The target is a phage head completion protein from Lutibacter, possibly a single domain of it, with this sequence: MNKKPQIGTLNQPVILNKITTVVSETGQKSKSEVQFINPLWAYLDDVSGNESVDGKVIALNVRKYTVRYNEEILTEGDKMVIVDADGSYNIHSIEQLGRKTYLVLKCSKRE

The starting design is an 87-residue minibinder: SEKKKKKIKKKLKAILRFLRAFERAVKQNIEEYSKEMIEMMLRFLRRLARRQKKIPKNKEYRDIIKDFLKFLEKELKKLEKEEKEDQ

Modelled complex:
Amino acid sequence: MNKKPQIGTLNQPVILNKITTVVSETGQKSKSEVQFINPLWAYLDDVSGNESVDGKVIALNVRKYTVRYNEEILTEGDKMVIVDADGSYNIHSIEQLGRKTYLVLKCSKRE
Amino acid sequence: SEKKKKKIKKKLKAILRFLRAFERAVKQNIEEYSKEMIEMMLRFLRRLARRQKKIPKNKEYRDIIKDFLKFLEKELKKLEKEEKEDQ
């Protein structure tokens, strides 16, 4: 269950990059990371730990970031990458916390 | 050991990628930041520098941290000066 952050706990800056597909004049496709949003202040809820999935022990680099509500993140966050001092993370789910108050971003570490 | 050196090299790569992106974002949007936001950034960078004791031996990391801190401290003084002139 997600908790509302206490005042002052949004103290971790992260960078959001939006991944886009760029088509060249010759029709070739490539992926481009475009910095989408200014540094975003987040609460880091480290849910890392080994989780058993289908009888396998998985060492997960999973993080939850709680950020203030942002409609563009809510609608396009699955196309975004979070970068922080420990690495970069794919956003694979977004959950509202409260009514247009916060977003909880569930992320897994990229290579 | 080689495993330990490889882990430190990975951590260095990640922190440099973050610092370059963070510095770029802040410098590109510096006029949008309040005094309080710049103070938060300074606190974060100082905390980061303390936490990463093994990485400080890297010259590029040290230079980025040092230059970024100097940049933010200069901007903070600039805002404090403007605030005083408005009184």

The site combines strands and loops of the target. The strands supply Asn11, Pro13, Val14, Ile15, Gln35, Trp41, Val83 and Asp84, and the loops supply Leu10, Phe36, Ile37, Asn38, Pro39, Ala85 and Asp86. All structures here are modeled, so every effect on binding is a prediction rather than a measurement.

The starting binder meets this surface with two helices and the loop between them. In helix 1, Phe18, Ala21 and Phe22 gather around target Ile15, while Arg17 forms a salt bridge with target Glu33 and a hydrogen bond with target Ser88. Tyr33, in the loop, rests on target Pro39. In helix 2, Met40 and Met41 lie against target Trp41, Phe44 covers target Pro13, and Arg47 hydrogen-bonds to the backbone of target Asn11.

Each candidate makes one substitution in the parent, meaning the best design so far, and is compared with it. The starting design is the first parent.

## Candidate 1: Phe18Trp

The short version for Phe18Trp is that binding is predicted to be much worse. In the parent, this helix 1 phenylalanine packs against target Pro13, Ile15, Val83, Asp84 and Ala85. With tryptophan, the binder has no reliable placement on the target. Both side chains are aromatic, but the indole is larger, and a plausible inference is that such a closely surrounded position cannot hold it. Phe18 stays.

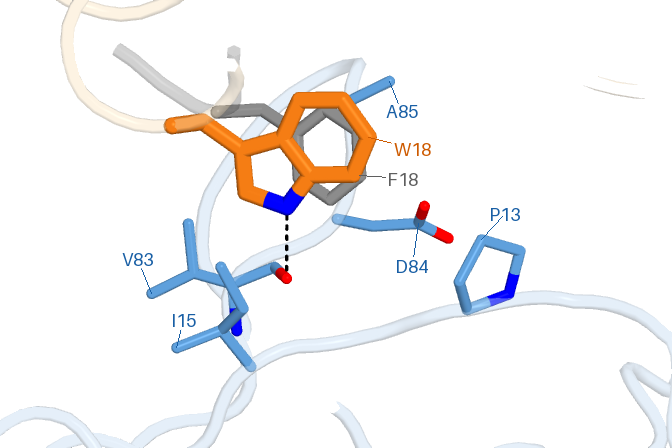
Phe18Trp beside target Pro13, Ile15, Val83, Asp84 and Ala85, with the old side chain in gray, the new one in orange and target residues in blue. Dashes in these pictures mark polar contacts in a single prediction; a bond that most other predictions lack is treated as absent in the text.

## Candidate 2: Val26Ile

The computed effect of Val26Ile is roughly neutral for binding. Valine, in helix 1, only grazes target Pro39, whereas isoleucine is one carbon larger and packs against it. An aliphatic group suits the nonpolar proline ring, but the added contact seems too minor to matter. The parent keeps its valine.

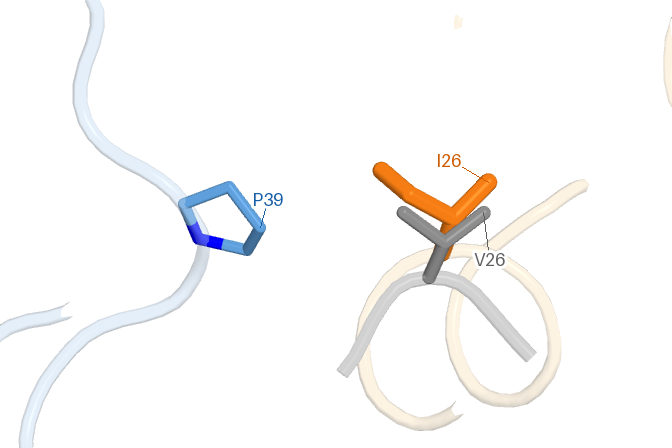
Val26Ile near target Pro39.

## Candidate 3: Met40Trp

Predicted affinity following Met40Trp turns out far lower. The parent's methionine, in helix 2, lies against target Trp41, and the candidate yields no dependable bound structure. Methionine is slender and flexible enough to follow the face of an aromatic ring. A rigid indole probably cannot adapt to the same space, and the substitution is dropped.

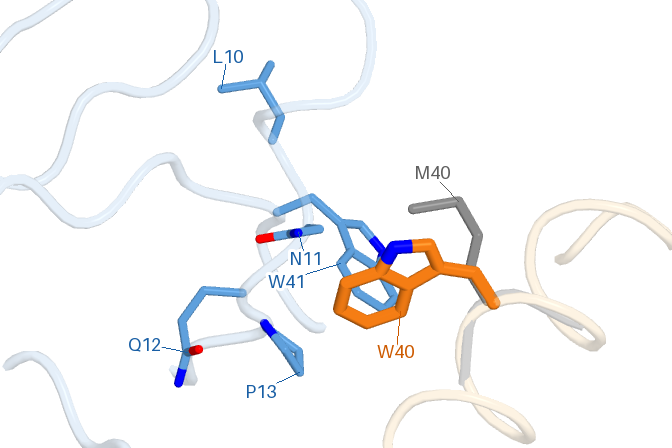
Met40Trp, laid onto the parent's pose, with target Leu10, Asn11, Gln12, Pro13 and Trp41.

## Candidate 4: Tyr33Ile

With Tyr33Ile, the binder is expected to hold the target much less tightly. The loop tyrosine packs on target Pro39, a common pairing in which a flat aromatic face meets the proline ring. Isoleucine is hydrophobic but shorter and branched, and with it the binding arrangement becomes uncertain. This suggests that nonpolar character alone is insufficient here. The parent is unchanged.

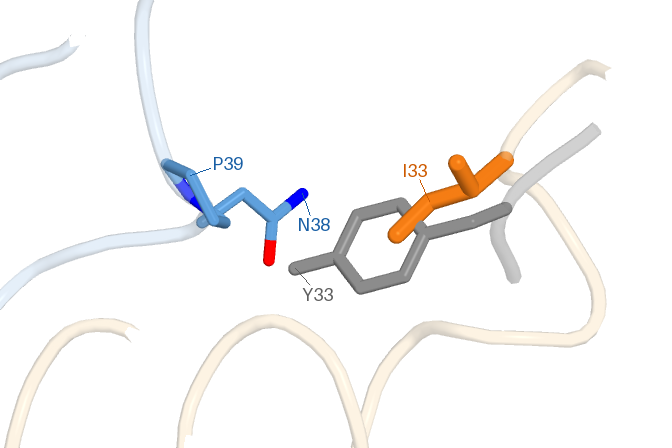
Tyr33Ile near target Asn38 and Pro39.

## Candidate 5: Tyr33Trp

The modeled outcome for Tyr33Trp, compared with the parent, is a large loss. Tryptophan could in principle offer target Pro39 an aromatic face as tyrosine does, yet no convincing complex emerges. Taken with the isoleucine result, this implies that the loop position depends on something particular to tyrosine, perhaps its dimensions or its hydroxyl group. Tyr33 is retained.

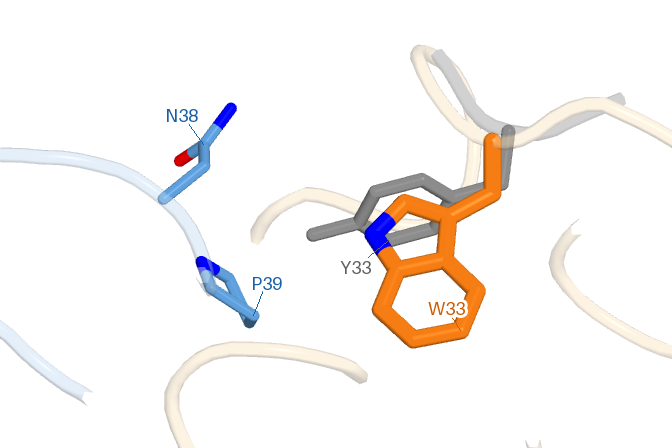
Tyr33Trp, laid onto the parent's pose, with target Asn38 and Pro39.

## Candidate 6: Leu48Arg

With Leu48Arg installed, the design is predicted to be a far inferior binder. Leu48, in helix 2, makes only glancing contact with target Ala85, yet the arginine candidate cannot be placed with confidence. So small a contact does not explain the result. The long, charged side chain may sit badly beside a nonpolar patch, or it may disturb packing between the binder's own helices. The leucine remains.

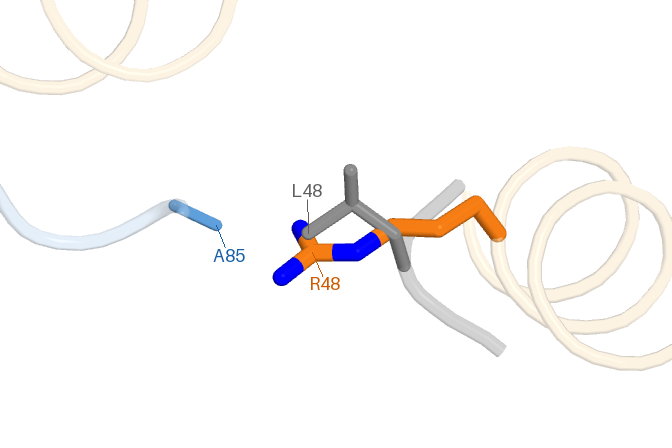
Leu48Arg near target Ala85.

## Candidate 7: Phe44His

In short, Phe44His is likely to bind much worse, according to the prediction. Phenylalanine at this helix 2 position covers target Pro13, and with histidine there is no trustworthy pose. The imidazole ring is smaller and considerably more polar, so it presumably makes a poorer cover for the proline. The substitution is not kept.

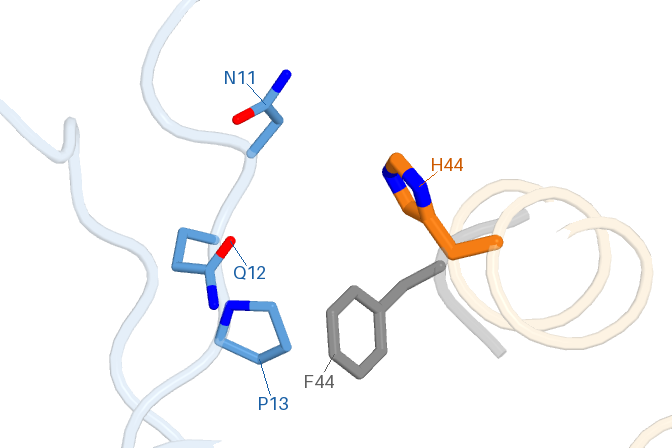
Phe44His, laid onto the parent's pose, with target Asn11, Gln12 and Pro13.

## Candidate 8: Asn29Ser

The predicted effect of Asn29Ser is unfavorable for binding. Asparagine, in helix 1, only brushes target Asn38, while serine forms a hydrogen bond with it. Elsewhere, however, binder Ala21 loses its packing on target Ile15. A hydrogen bond near the surface competes with water and often yields little, so it may fail to repay the lost nonpolar contact. The parent keeps Asn29.

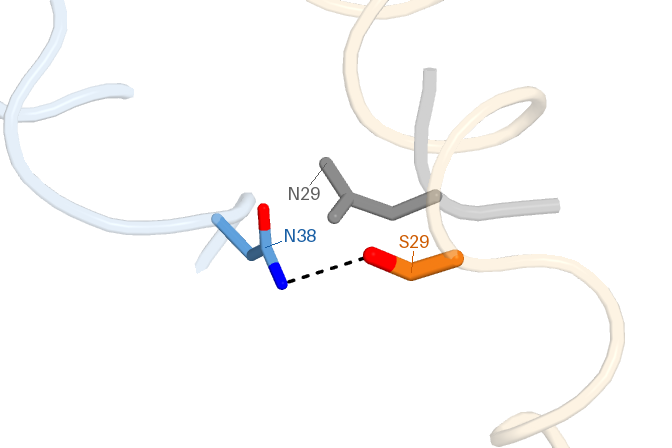
Asn29Ser beside target Asn38.

## Candidate 9: Phe44Tyr

Computed affinity following Phe44Tyr is higher. Phenylalanine packs on target Pro13, and tyrosine preserves that contact while also reaching target Trp41. Unlike histidine, tyrosine retains the six-membered ring, and its hydroxyl lengthens the side chain. The benefit probably comes from spanning the two target rings, since no new hydrogen bond is seen. This candidate becomes the parent, and Tyr44 is carried forward.

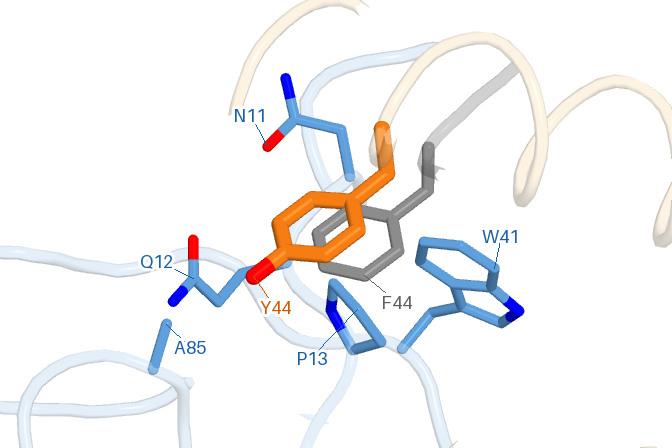
Phe44Tyr with target Asn11, Gln12, Pro13, Trp41 and Ala85.

## Candidate 10: Arg47Gln

With Arg47Gln, the modeled binder appears to hold the target about as tightly as before. Arginine, in helix 2, hydrogen-bonds to the backbone of target Asn11, whereas the shorter, uncharged glutamine makes no lasting contact. Meanwhile, binder Arg17 regains its salt bridge with target Glu33, present at the start but absent in the current parent. Either the changes offset each other or neither matters much. Arg47 stays.

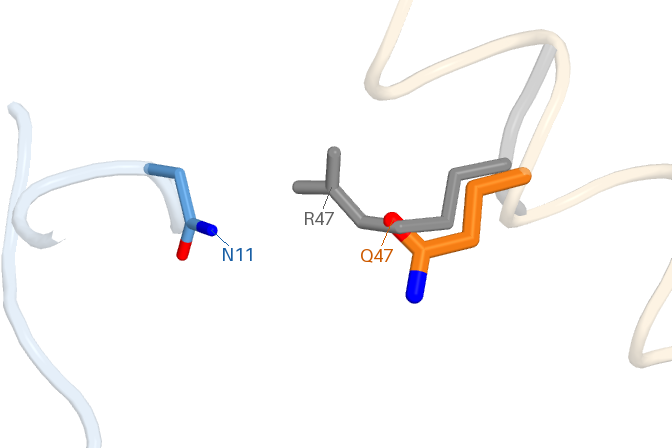
Arg47Gln near target Asn11.

## Candidate 11: Ala25Met

Against the parent, the predicted binding outcome for Ala25Met is a gain. The small alanine in helix 1 packs only on target Pro39. Methionine keeps that contact and extends to target Ile15 and Gln35, which suggests that its flexible, nonpolar chain fills space that alanine leaves empty.

The neighboring contacts also adjust. Binder Phe18 exchanges target Pro13 for Val14, and binder Glu32 and Tyr33 now pack on target Ile37, with Glu32 giving up a hydrogen bond to target Asn38. Some of the benefit may come from this rearrangement. The candidate, carrying both Met25 and Tyr44, becomes the parent.

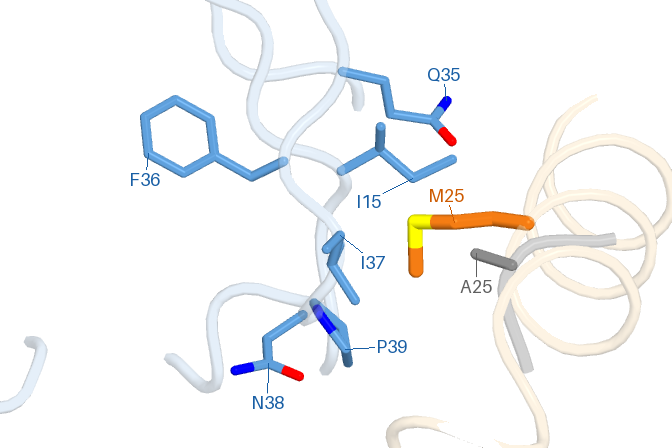
Ala25Met with target Ile15, Gln35, Phe36, Ile37, Asn38 and Pro39.

## Candidate 12: Met41Ser

Once Met41Ser is installed, the design is expected to prove a much poorer binder. In the parent, this helix 2 methionine packs against both target Pro39 and Trp41. Serine, short and polar, scarcely reaches Trp41.

The effects spread to other binder residues. Met37 loses target Pro39, and Tyr33 moves onto that proline, surrendering its packing and backbone hydrogen bond with target Ile37. Phe18 picks up target Pro13, and Met25 picks up target Asn38, but these additions evidently do not compensate. Met41 seems both to fill a nonpolar space and to support its neighbors, and it is retained.

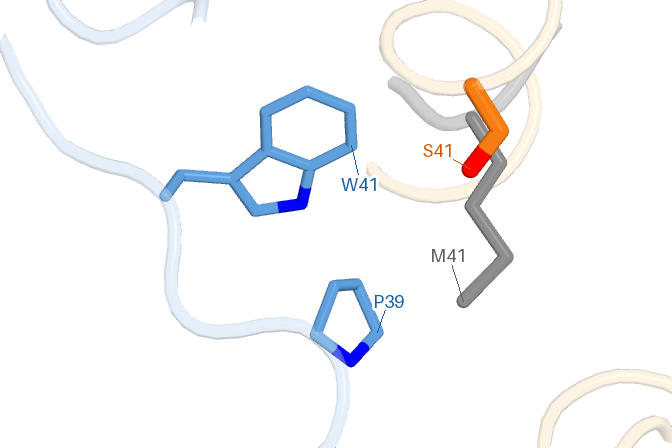
Met41Ser beside target Pro39 and Trp41.

## Candidate 13: Phe18Ile

The short version for Phe18Ile is much weaker predicted binding. Phe18 now packs on target Val14, Ile15, Asp84 and Ala85, and replacing it with isoleucine leaves no well-defined complex. The branched side chain lacks the reach and flat face of the ring. Since the larger tryptophan also fares badly, the position appears to need a close match in size and shape. The parent is unchanged.

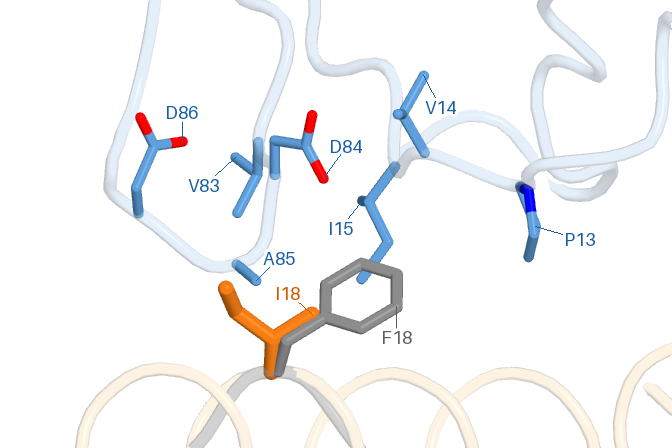
Phe18Ile, laid onto the parent's pose, with target Pro13, Val14, Ile15, Val83, Asp84, Ala85 and Asp86.

## Candidate 14: Glu32Asn

For Glu32Asn, the modeled effect on binding is about neutral. Glutamate, late in helix 1, packs on target Ile37, and asparagine does the same. An isoleucine side chain offers no partner for a charge, so it is reasonable that removing the charge changes little. The parent keeps Glu32.

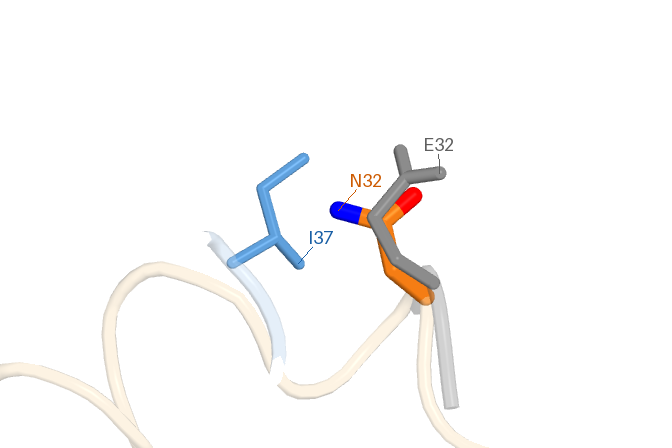
Glu32Asn beside target Ile37.

## Candidate 15: Tyr33Glu

Affinity after Tyr33Glu is computed to be far lower. In this parent, the loop tyrosine packs on target Ile37 and hydrogen-bonds to its backbone. Glutamate holds no stable contact, and the binder shifts on the target. Binder Asn29 and Glu32 lose target Ile37, and binder Met37 loses target Pro39, although binder Phe18 gains target Pro13 and binder Met25 gains target Asn38.

Isoleucine, tryptophan and glutamate all lack tyrosine's combination of a six-membered ring and a terminal hydroxyl. That combination may be what secures this end of the interface. Tyr33 remains.

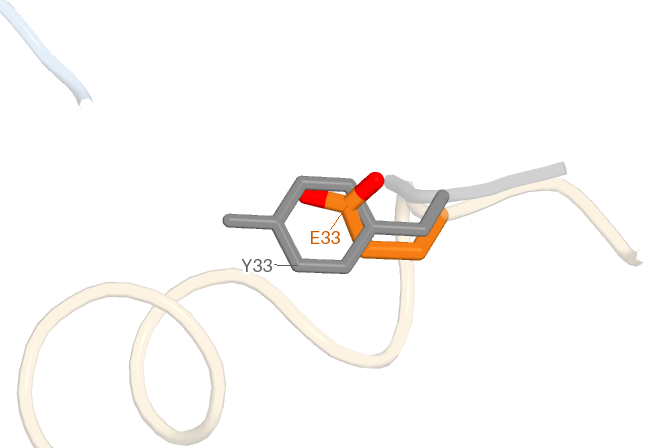
Tyr33Glu, with the parent laid onto the new pose and no target residue close enough to be drawn.

## Candidate 16: Gln52Lys

With Gln52Lys, the binder is predicted to bind about as tightly as its parent. Neither glutamine nor lysine makes a persistent contact with the target from this helix 2 position. Both suit a solvent-exposed helix surface, and the added positive charge apparently finds no partner. The substitution is not adopted.

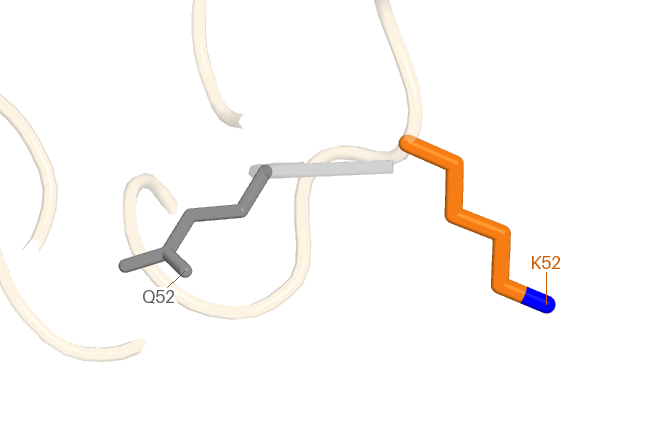
Gln52Lys, with the parent laid onto the new pose and no target residue close enough to be drawn.

## Candidate 17: Glu32Ala

The expected outcome for Glu32Ala, relative to the parent, is essentially a wash. Glutamate packs on target Ile37, while alanine only skims it. Together with the asparagine result, this suggests that neither the charge nor the length of this side chain contributes much. The parent stands.

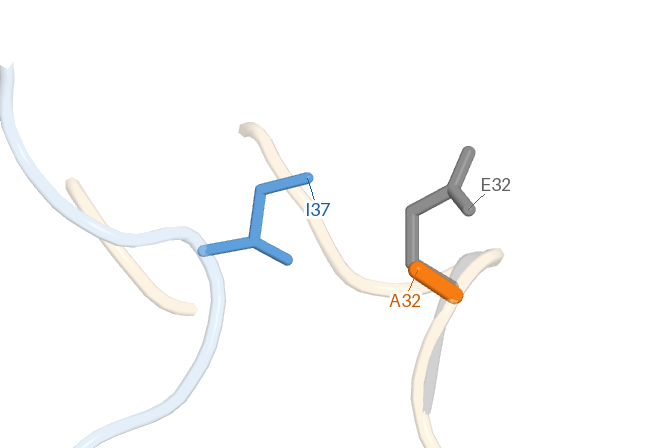
Glu32Ala near target Ile37.

## What the target asks of a binder

The best design overall carries Phe44Tyr and Ala25Met. It is predicted to bind far better than the starting design, and its interface is modeled with confidence. Its sequence is: SEKKKKKIKKKLKAILRFLRAFERMVKQNIEEYSKEMIEMMLRYLRRLARRQKKIPKNKEYRDIIKDFLKFLEKELKKLEKEEKEDQ

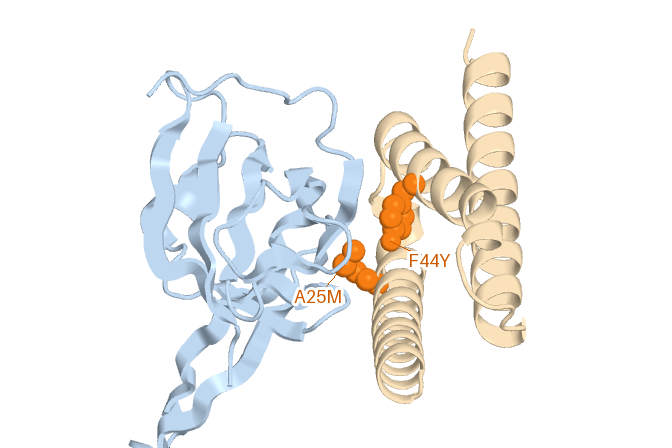
The final complex, with the target in pale blue, the binder in pale orange and the substituted side chains, Met25 and Tyr44, as orange spheres.

The predictions favor closely fitted, largely nonpolar coverage of target Pro13, Ile15, Ile37, Pro39 and Trp41. In binder helix 1, they favor phenylalanine at position 18, against target Val14, Ile15, Asp84 and Ala85, and a long, flexible methionine at 25, reaching target Ile15, Gln35 and Pro39. In the loop, they favor tyrosine at 33, which both packs on target Ile37 and bonds to its backbone. In helix 2, they favor methionines at 40 and 41 against target Trp41, and tyrosine at 44 spanning target Pro13 and Trp41. Binder Phe22 and Met37 add further packing around target Pro39, though neither is tested by substitution.

Binder positions 26, 32, 47 and 52 tolerate the substitutions tried, with no clear predicted benefit. The changes to avoid are tryptophan at 18, 33 or 40, isoleucine at 18 or 33, and the polar or charged replacements Glu33, Ser41, His44 and Arg48. Serine at 29 is also disfavored, despite its new hydrogen bond. Both predicted gains come from lengthening a side chain so that it keeps its existing contact and reaches neighboring target surface.